# Substitutions in a nanobody designed against uridine kinase

The starting design is a 122-residue nanobody (VHH), modelled with all three of its CDR loops and part of its framework against uridine kinase from Flaviflexus. Every structure and binding outcome here is a computational estimate, and none has been measured.

Target sequence, possibly a single domain of the enzyme: MKRTLANRIADLAPRPAIVTIDGLSGAGKTFLGEALVRELAAGGLHSLLLEVELWAHGWSDLTGAVDRVRRVVADLQEGSATTRTWNWWTESEEPPIVLHPRPVIIVVGCGAGQIPSHLSIWIDADEELRASRVSARDPYDWSEHWDEWARQEQRLLTQWDARAQADVRLTASPSGDLTASCEKSLGE

Starting nanobody: DVQLVESGGGSVQAGGSLRLSCAASGRTESIVRMAWFRQAPGKEREFVVAILFRYDSTSYADSVKGRFTISVDNAKDTVYLQMNSLKPEDTAVYYCAAHGYSDHFGGLNRYWGLGTQVTVSS

Predicted structure:
């Protein structure tokens, strides 16, 4: 599956090629994104990975994060982007950084599918699996914010149904394996 | 999960130098950012420095800028804090912190070490 997706990404004509990986919290988005970066690099194609939540100004700011990353992607398509990530420890913006485009830009995170792309991926996982992955990390920090973040996720999907519109839909198993939800895979 | 182990703390005279290390183990490929914090007796834990690995971005608290330098051992998942021109006010327990994968809503996984004592004498 990861090699098949990497091959499809490598065949995208526009450069930078914009790939999005969306899904509800705990679905395995960042893990897939990191795996694709490695597979593409092994084939000589370098990527820039953008994690949406690094631009969220706290737990109520998912829409703001999506908007900021949308601007970063748009700027990278025109050259470089100057942006600031969020320091979750100090609750303040980091100093500005300059990002330079790579042949592939992979956007991962909740709401990534709201951002225009050449290939959009959605990962399904059932709620029990997603909750177990999140709680295994630091259950006290995230549990206070689960409902508020989930409401924002649903609000984004109401505005644009990124799951229904995804070019590729994947299902995560309890082992972490990913399988296509629809056998009509695009581009193989 | 990720485990963080600090080392290199100790006692030094004002004006001296120390080098702290923080070794990360476990799912270290998931770490996106590491930081140093410190806590003096009777005070709140305060931010010292952070590095965001993916974009080579660093940020320092004003109180340490120019005196402290964070660096990374790319191969070993270790960050270092070089502390120069130390002052008695730098006396604290120094904690290593890390954020892991952002695979869930807004909440980055946060990991903390147990801390290492730094004491600066007048």
């Amino acid at each position: 599956m990861k090699r098949t997706l990497a091959n499809r990404i490598a065949d995208l004509a526009p450069r930078p090629a914009i790939v999005t990986i969306d899904g509800l919290s705990g679905a395995g988005k960042t893990f897939l994104g990191e795996a694709l970066v490695r597979e593409l690099a092994a084939g000589g194609l370098h990527s820039l990975l953008l994690e949406v939540e690094l631009w969220a100004h706290g737990w109520s700011d998912l829409t703001g994060a999506v908007d900021r990353v949308r601007r970063v992607v748009a700027d990278l398509q025109e050259g470089s982007a100057t942006t600031r990530t969020w320091n979750w420890w100090t609750e303040s913006e980091e100093p500005p950084i300059v990002l330079h485009p790579r042949p592939v830009i992979i956007v991962v995170g909740c709401g990534a599918g709201q951002i225009p792309s050449h290939l959009s991926i959605w990962i399904d996982a059932d709620e029990e699996l997603r909750a177990s992955r999140v709680s295994a990390r630091d259950p006290y920090d995230w549990s206070e914010h689960w409902d508020e973040w989930a409401r924002q996720e649903q609000r984004l999907l109401t505005q644009w149904d990124a799951r229904a519109q995804a070019d590729v839909r994947l299902t995560a198993s309890p082992s972490g394996d990913l399988t296509a939800s629809c056998e009509k895979s695009l581009g193989e | 999960d990720v485990q963080l182990v600090e080392s290199g703390g100790g006692s030094v005279q004002a004006g001296g130098s120390l080098r702290l290390s923080c070794a990360a183990s476990g799912r270290t490929e998931s770490i996106v950012r590491m930081a140093w914090f410190r806590q003096a007796p009777g005070k709140e834990r305060e931010f010292v420095v952070a590095i965001l690995f993916r974009y080579d971005s660093t940020s320092y608290a004003d109180s340490v800028k120019g005196r402290f330098t964070i660096s990374v051992d790319n191969a070993k998942d270790t960050v270092y804090l070089q502390m120069n021109s130390l002052k008695p006010e730098d006396t604290a327990v120094y904690y290593c912190a890390a954020h892991g994968y952002s695979d869930h809503f807004g909440g980055l996984n946060r990991y903390w070490g147990l801390g290492t004592q730094v004491t600066v004498s007048s």

Residues are numbered sequentially along each chain, without an antibody numbering scheme. The nanobody's R33, A35, F37, A50 and H99 gather around W89, a tryptophan on a target loop. In CDR2, Y55 lies against the target's L50, W55, T85, I97 and L99, while R54 forms a salt bridge with the target's E34. CDR3 reaches toward target residues G26, T30, R137 and W142.

Each round alters the best nanobody so far, the incumbent, and is compared with it.

## Round 1: S59→K and H99→V

What happens when S59 in CDR2 becomes lysine and H99 in CDR3 becomes valine?

The pair is expected to be a far weaker binder, so the starting design stays. There, S59 hydrogen-bonds to the target's E94 and touches P95, and H99 packs against and hydrogen-bonds to the target's W89. The variant cannot be placed reliably on the target, leaving no new contacts to inspect. Losing either hydrogen bond could matter, but the two effects cannot be separated.

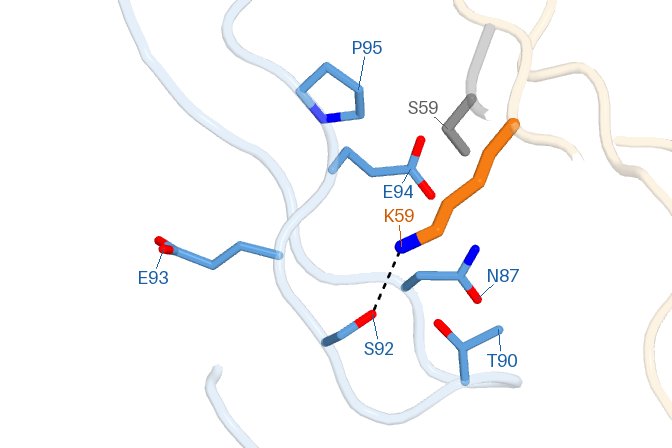
S59→K near target residues N87, E94 and P95, with the old side chain gray, the new one orange and the target blue. Each close-up shows one of several predicted models, with close polar atoms joined by dashes; a bond that most other predictions lack is treated as absent in the text.

## Round 2: R33→N

How does asparagine compare with arginine at position 33 of CDR1?

R33→N is favored by the calculation and becomes the incumbent. Arginine lies against the target's W89 and hydrogen-bonds to the backbone of W86. Asparagine keeps the packing and hydrogen-bonds to W89 itself, suggesting that a short, neutral polar group fits well beside this ring. The gain comes even though the nanobody's H104 and F105 give up some packing.

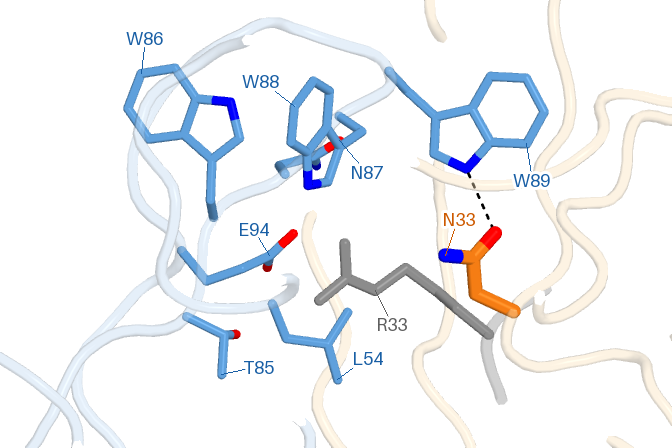
R33→N with target residues W86, W88 and W89.

## Round 3: H99→F

What does phenylalanine do in place of the nanobody's H99?

H99→F is expected to hurt and is not kept. Both rings pack against the target's W88 and W89, and the nanobody's D103 even gains contacts with target residues K29 and T30. The contacts therefore do not explain the loss, though histidine's smaller, polar ring may suit the site better.

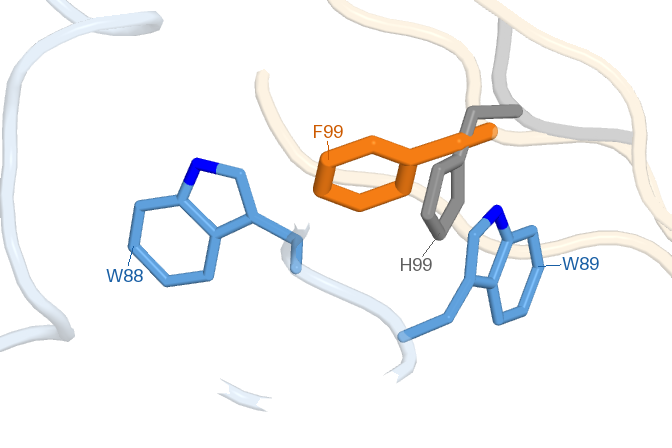
H99→F beside the target's W88 and W89.

## Round 4: A35→L

How does the design respond to leucine at position 35 of CDR1?

A35→L is strongly disfavored by the calculation, and alanine stays. Leucine still touches the target's W89, as alanine does, but the nanobody shifts. Its N33 loses both packing and hydrogen bond with W89, and its L52 leaves the target's T85. The likely reason is that the larger side chain takes up room the tryptophan needs.

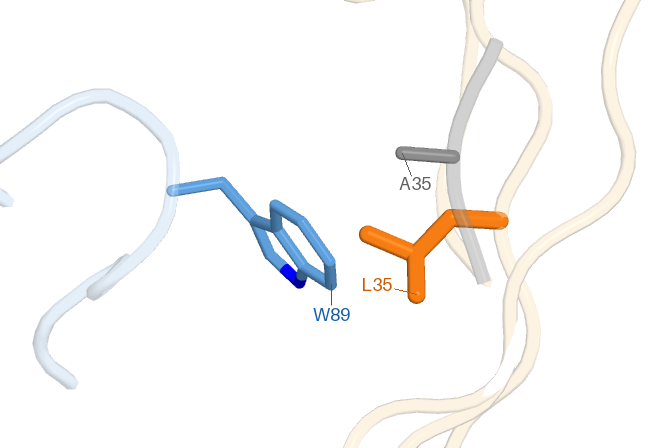
A35→L next to the target's W89.

## Round 5: T58→V

What comes of replacing T58 in CDR2 with valine?

Predicted binding is essentially unchanged, and the incumbent stands. Either residue only grazes the target's E94 and P95, so trading a hydroxyl for a methyl group probably has little to act on.

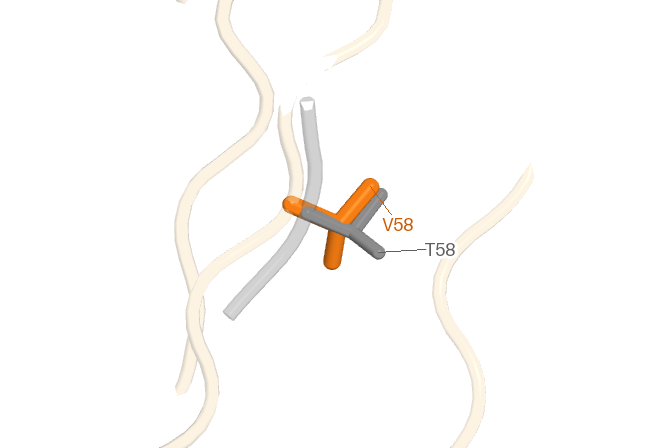
T58→V, with no target residue near enough to be drawn.

## Round 6: A50→H

What is the effect of histidine at position 50 of CDR2?

The calculation rates A50→H about level with the incumbent, and it is not adopted. Alanine now hardly reaches the target's W89, whereas histidine packs against N87, W89 and E94 and hydrogen-bonds to N87. The nanobody's S57 also gains a hydrogen bond to E94. The cost of burying polar groups may offset these additions.

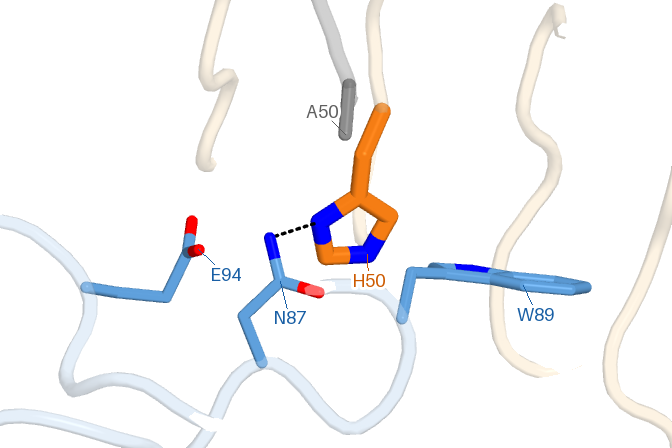
A50→H among target residues N87, W89 and E94.

## Round 7: Y101→K and G106→I

How does CDR3 fare with lysine at 101 and isoleucine at 106?

This variant is expected to be a stronger binder and takes over as incumbent. Y101 packs against the target's T30 and E51 and hydrogen-bonds to E51, while lysine retains only the T30 contact in this model. G106 has no consistent partner, but isoleucine reaches the target's E53 and W88. Added nonpolar surface could help, as could a positive charge near glutamates, but neither substitution is tried alone.

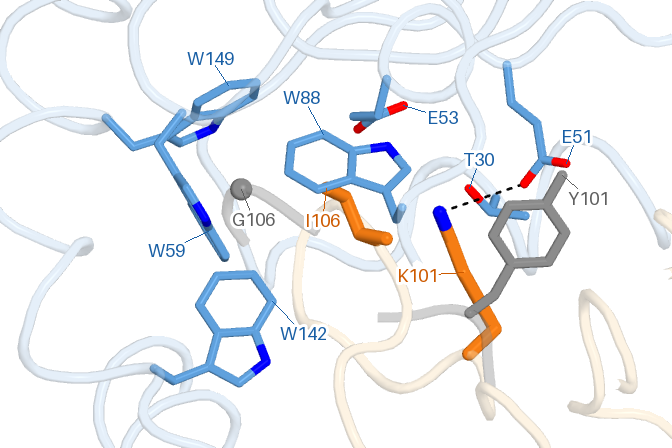
Y101→K and G106→I with target residues T30, E51, E53 and W88.

## Round 8: N109→E

What follows when N109 in CDR3 becomes glutamate?

N109→E is expected neither to help nor to hurt, and is left behind. Asparagine has no steady contact in the incumbent, while glutamate rests against the target's R137 and forms a salt bridge with it. On a loop, water may compete well enough for both charges that pairing them gains little.

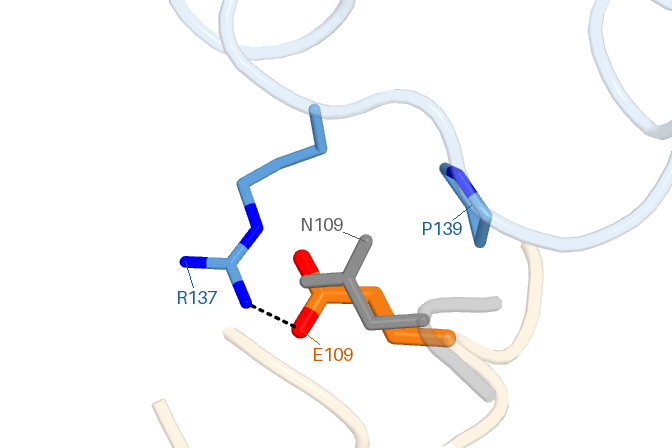
N109→E near the target's R137 and P139.

## Round 9: L108→D

How does aspartate compare with leucine at position 108 of CDR3?

The calculation has no real preference, so leucine stays. Both side chains touch the target's W142. Elsewhere, the nanobody's K101 gains contact with the target's E34 and its D103 hydrogen-bonds to the backbone of target G26 and A27, while its R110 leaves Y140. These adjustments may balance out.

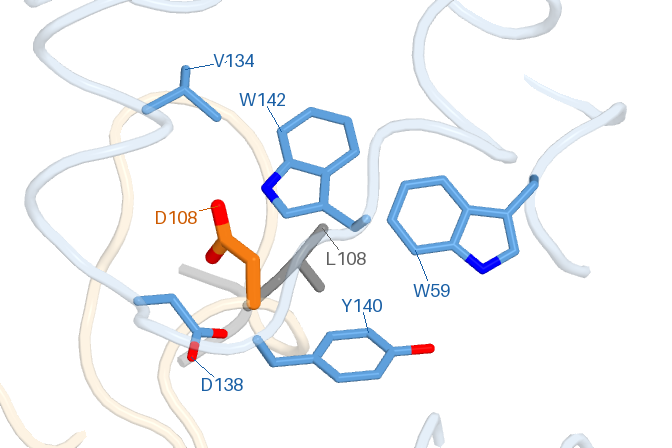
L108→D with target residues W59, Y140 and W142.

## Round 10: S59→Y

What does tyrosine do at position 59 of CDR2?

S59→Y is expected to be a much weaker binder and is dropped. Serine hydrogen-bonds to the target's N87 and E94 and touches P95. Tyrosine keeps only the P95 contact, and the nanobody's R110 comes away from the target's W89. The site seems to need a hydroxyl close to the backbone, a reading that also fits round 1.

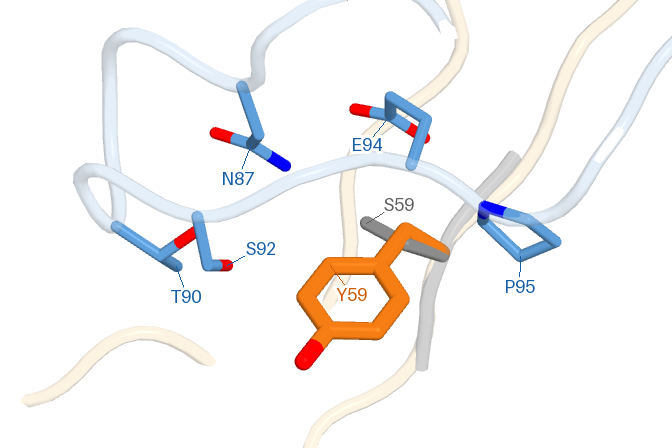
S59→Y beside target residues N87, E94 and P95.

## Round 11: S102→I

What happens with isoleucine in place of S102 in CDR3?

Predicted binding stays about where it was, and the incumbent is retained. Serine makes no lasting contact, and isoleucine only brushes the target's R133 and R137, while the nanobody's R110 loses its contact with Y140. The added bulk apparently finds little to pack against.

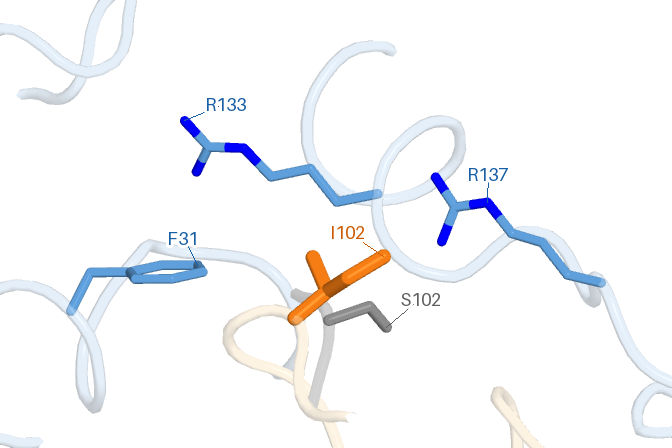
S102→I near target residues F31, R133 and R137.

## Round 12: D103→N and H104→N

How does the design fare with asparagine at both 103 and 104 in CDR3?

The pair comes out roughly even in the calculation and is not carried forward. D103 forms a salt bridge with the target's R133, which asparagine scarcely touches. At 104, asparagine keeps histidine's contact with the target's V134 and adds G26. Either the salt bridge is worth little or the two changes offset each other.

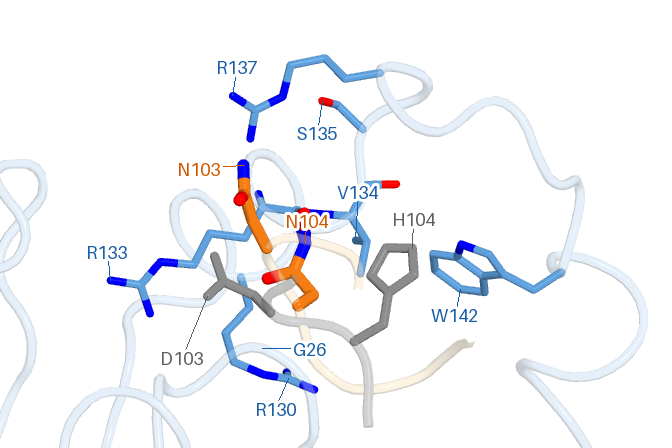
D103→N and H104→N with target residues G26, R133 and V134.

## Round 13: Y55→F

What is the effect of removing the hydroxyl from Y55 in CDR2?

Y55→F is expected to help, and it joins the incumbent. Phenylalanine loses tyrosine's hydrogen bond to the backbone of target L49 but keeps the packing against L50, W55, T85, I97 and L99. In this largely nonpolar pocket, the hydrogen bond may not repay the cost of taking a hydroxyl out of water.

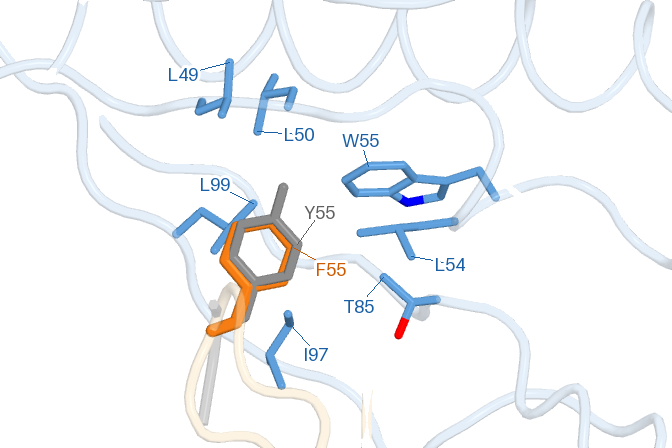
Y55→F among target residues L49, L50, W55, T85, I97 and L99.

## Round 14: N33→K and F55→L

What comes of lysine at 33 in CDR1 together with leucine at 55 in CDR2?

The combination is heavily disfavored by the calculation, and the incumbent holds. Lysine still lies against the target's W89 but trades asparagine's hydrogen bond for a salt bridge with E94. Leucine keeps the target's W55, I97 and L99 but no longer reaches L50 or T85. The nanobody's F47 and L52 also lose packing, although S59 and K101 gain contacts. An underfilled pocket and a poorer fit around W89 are both plausible causes.

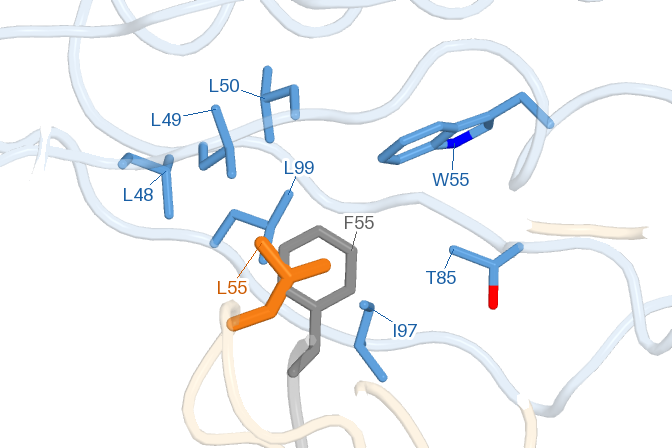
F55→L with target residues L50, W55, T85, I97 and L99.

## Round 15: A35→V and S57→F

How do valine at 35 in CDR1 and phenylalanine at 57 in CDR2 work together?

They are expected to hurt badly, and neither is kept. Phenylalanine packs against the target's P95 and I97, where serine only skims I97. Valine, like alanine, touches the target's W89, but the nanobody's N33 and F47 lose their hold on that ring. The resemblance to round 4 suggests crowding at 35, though S57→F may contribute.

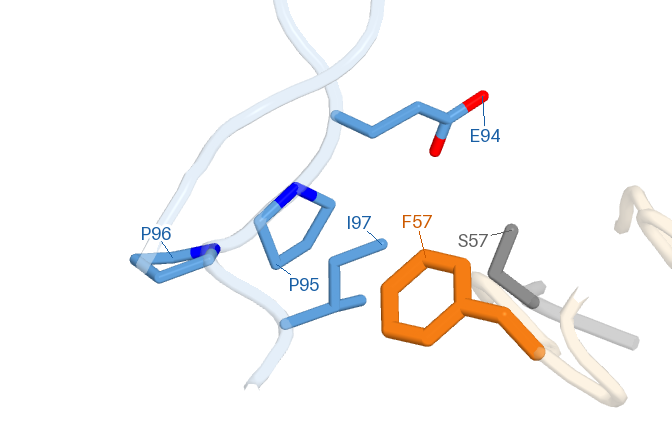
S57→F near target residues E94, P95 and I97.

## What this target wants from a binder

The best design overall carries R33→N, Y101→K, G106→I and Y55→F. It is expected to be a far stronger binder than the starting design, and its interface is modelled with confidence.

Final nanobody: DVQLVESGGGSVQAGGSLRLSCAASGRTESIVNMAWFRQAPGKEREFVVAILFRFDSTSYADSVKGRFTISVDNAKDTVYLQMNSLKPEDTAVYYCAAHGKSDHFIGLNRYWGLGTQVTVSS

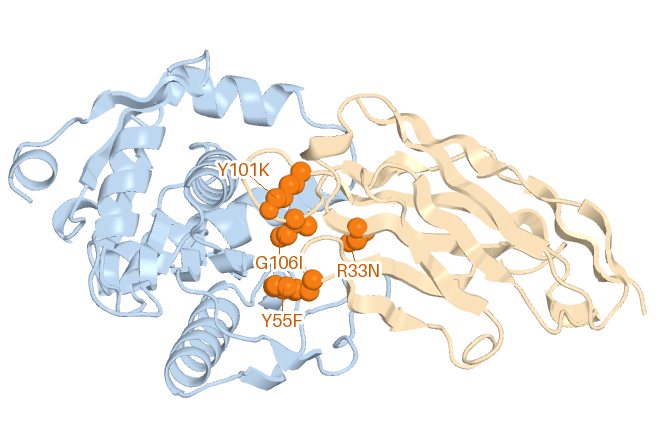
The whole final complex, with the target pale blue, the nanobody pale orange and the side chains that differ from the start as orange spheres.

The predictions favor a close fit around the target's W89, which is enclosed by nanobody residues N33, A35, F37, F47, A97, H99, R110 and W112. They prefer a short hydrogen-bonding side chain at 33, a small one at 35, and histidine over phenylalanine at 99. Nearby, they favor serine at 59, although its contacts vary between models.

The target's pocket of L50, W55, T85, I97 and L99 is predicted to suit a nonpolar aromatic ring at nanobody position 55. Beside it, positive charges meet target glutamates in the final model, where R54 pairs with E34 and E51, and K101 with E51. K101 is supported only together with I106, which shows no steady contact in that model.

The calculation is largely indifferent to the substitutions tried at nanobody positions 50, 58, 102, 103 with 104, 108 and 109, even when they add a hydrogen bond or salt bridge. It argues against extra bulk at 35 or 59, and against changes that loosen the grip on the target's W89.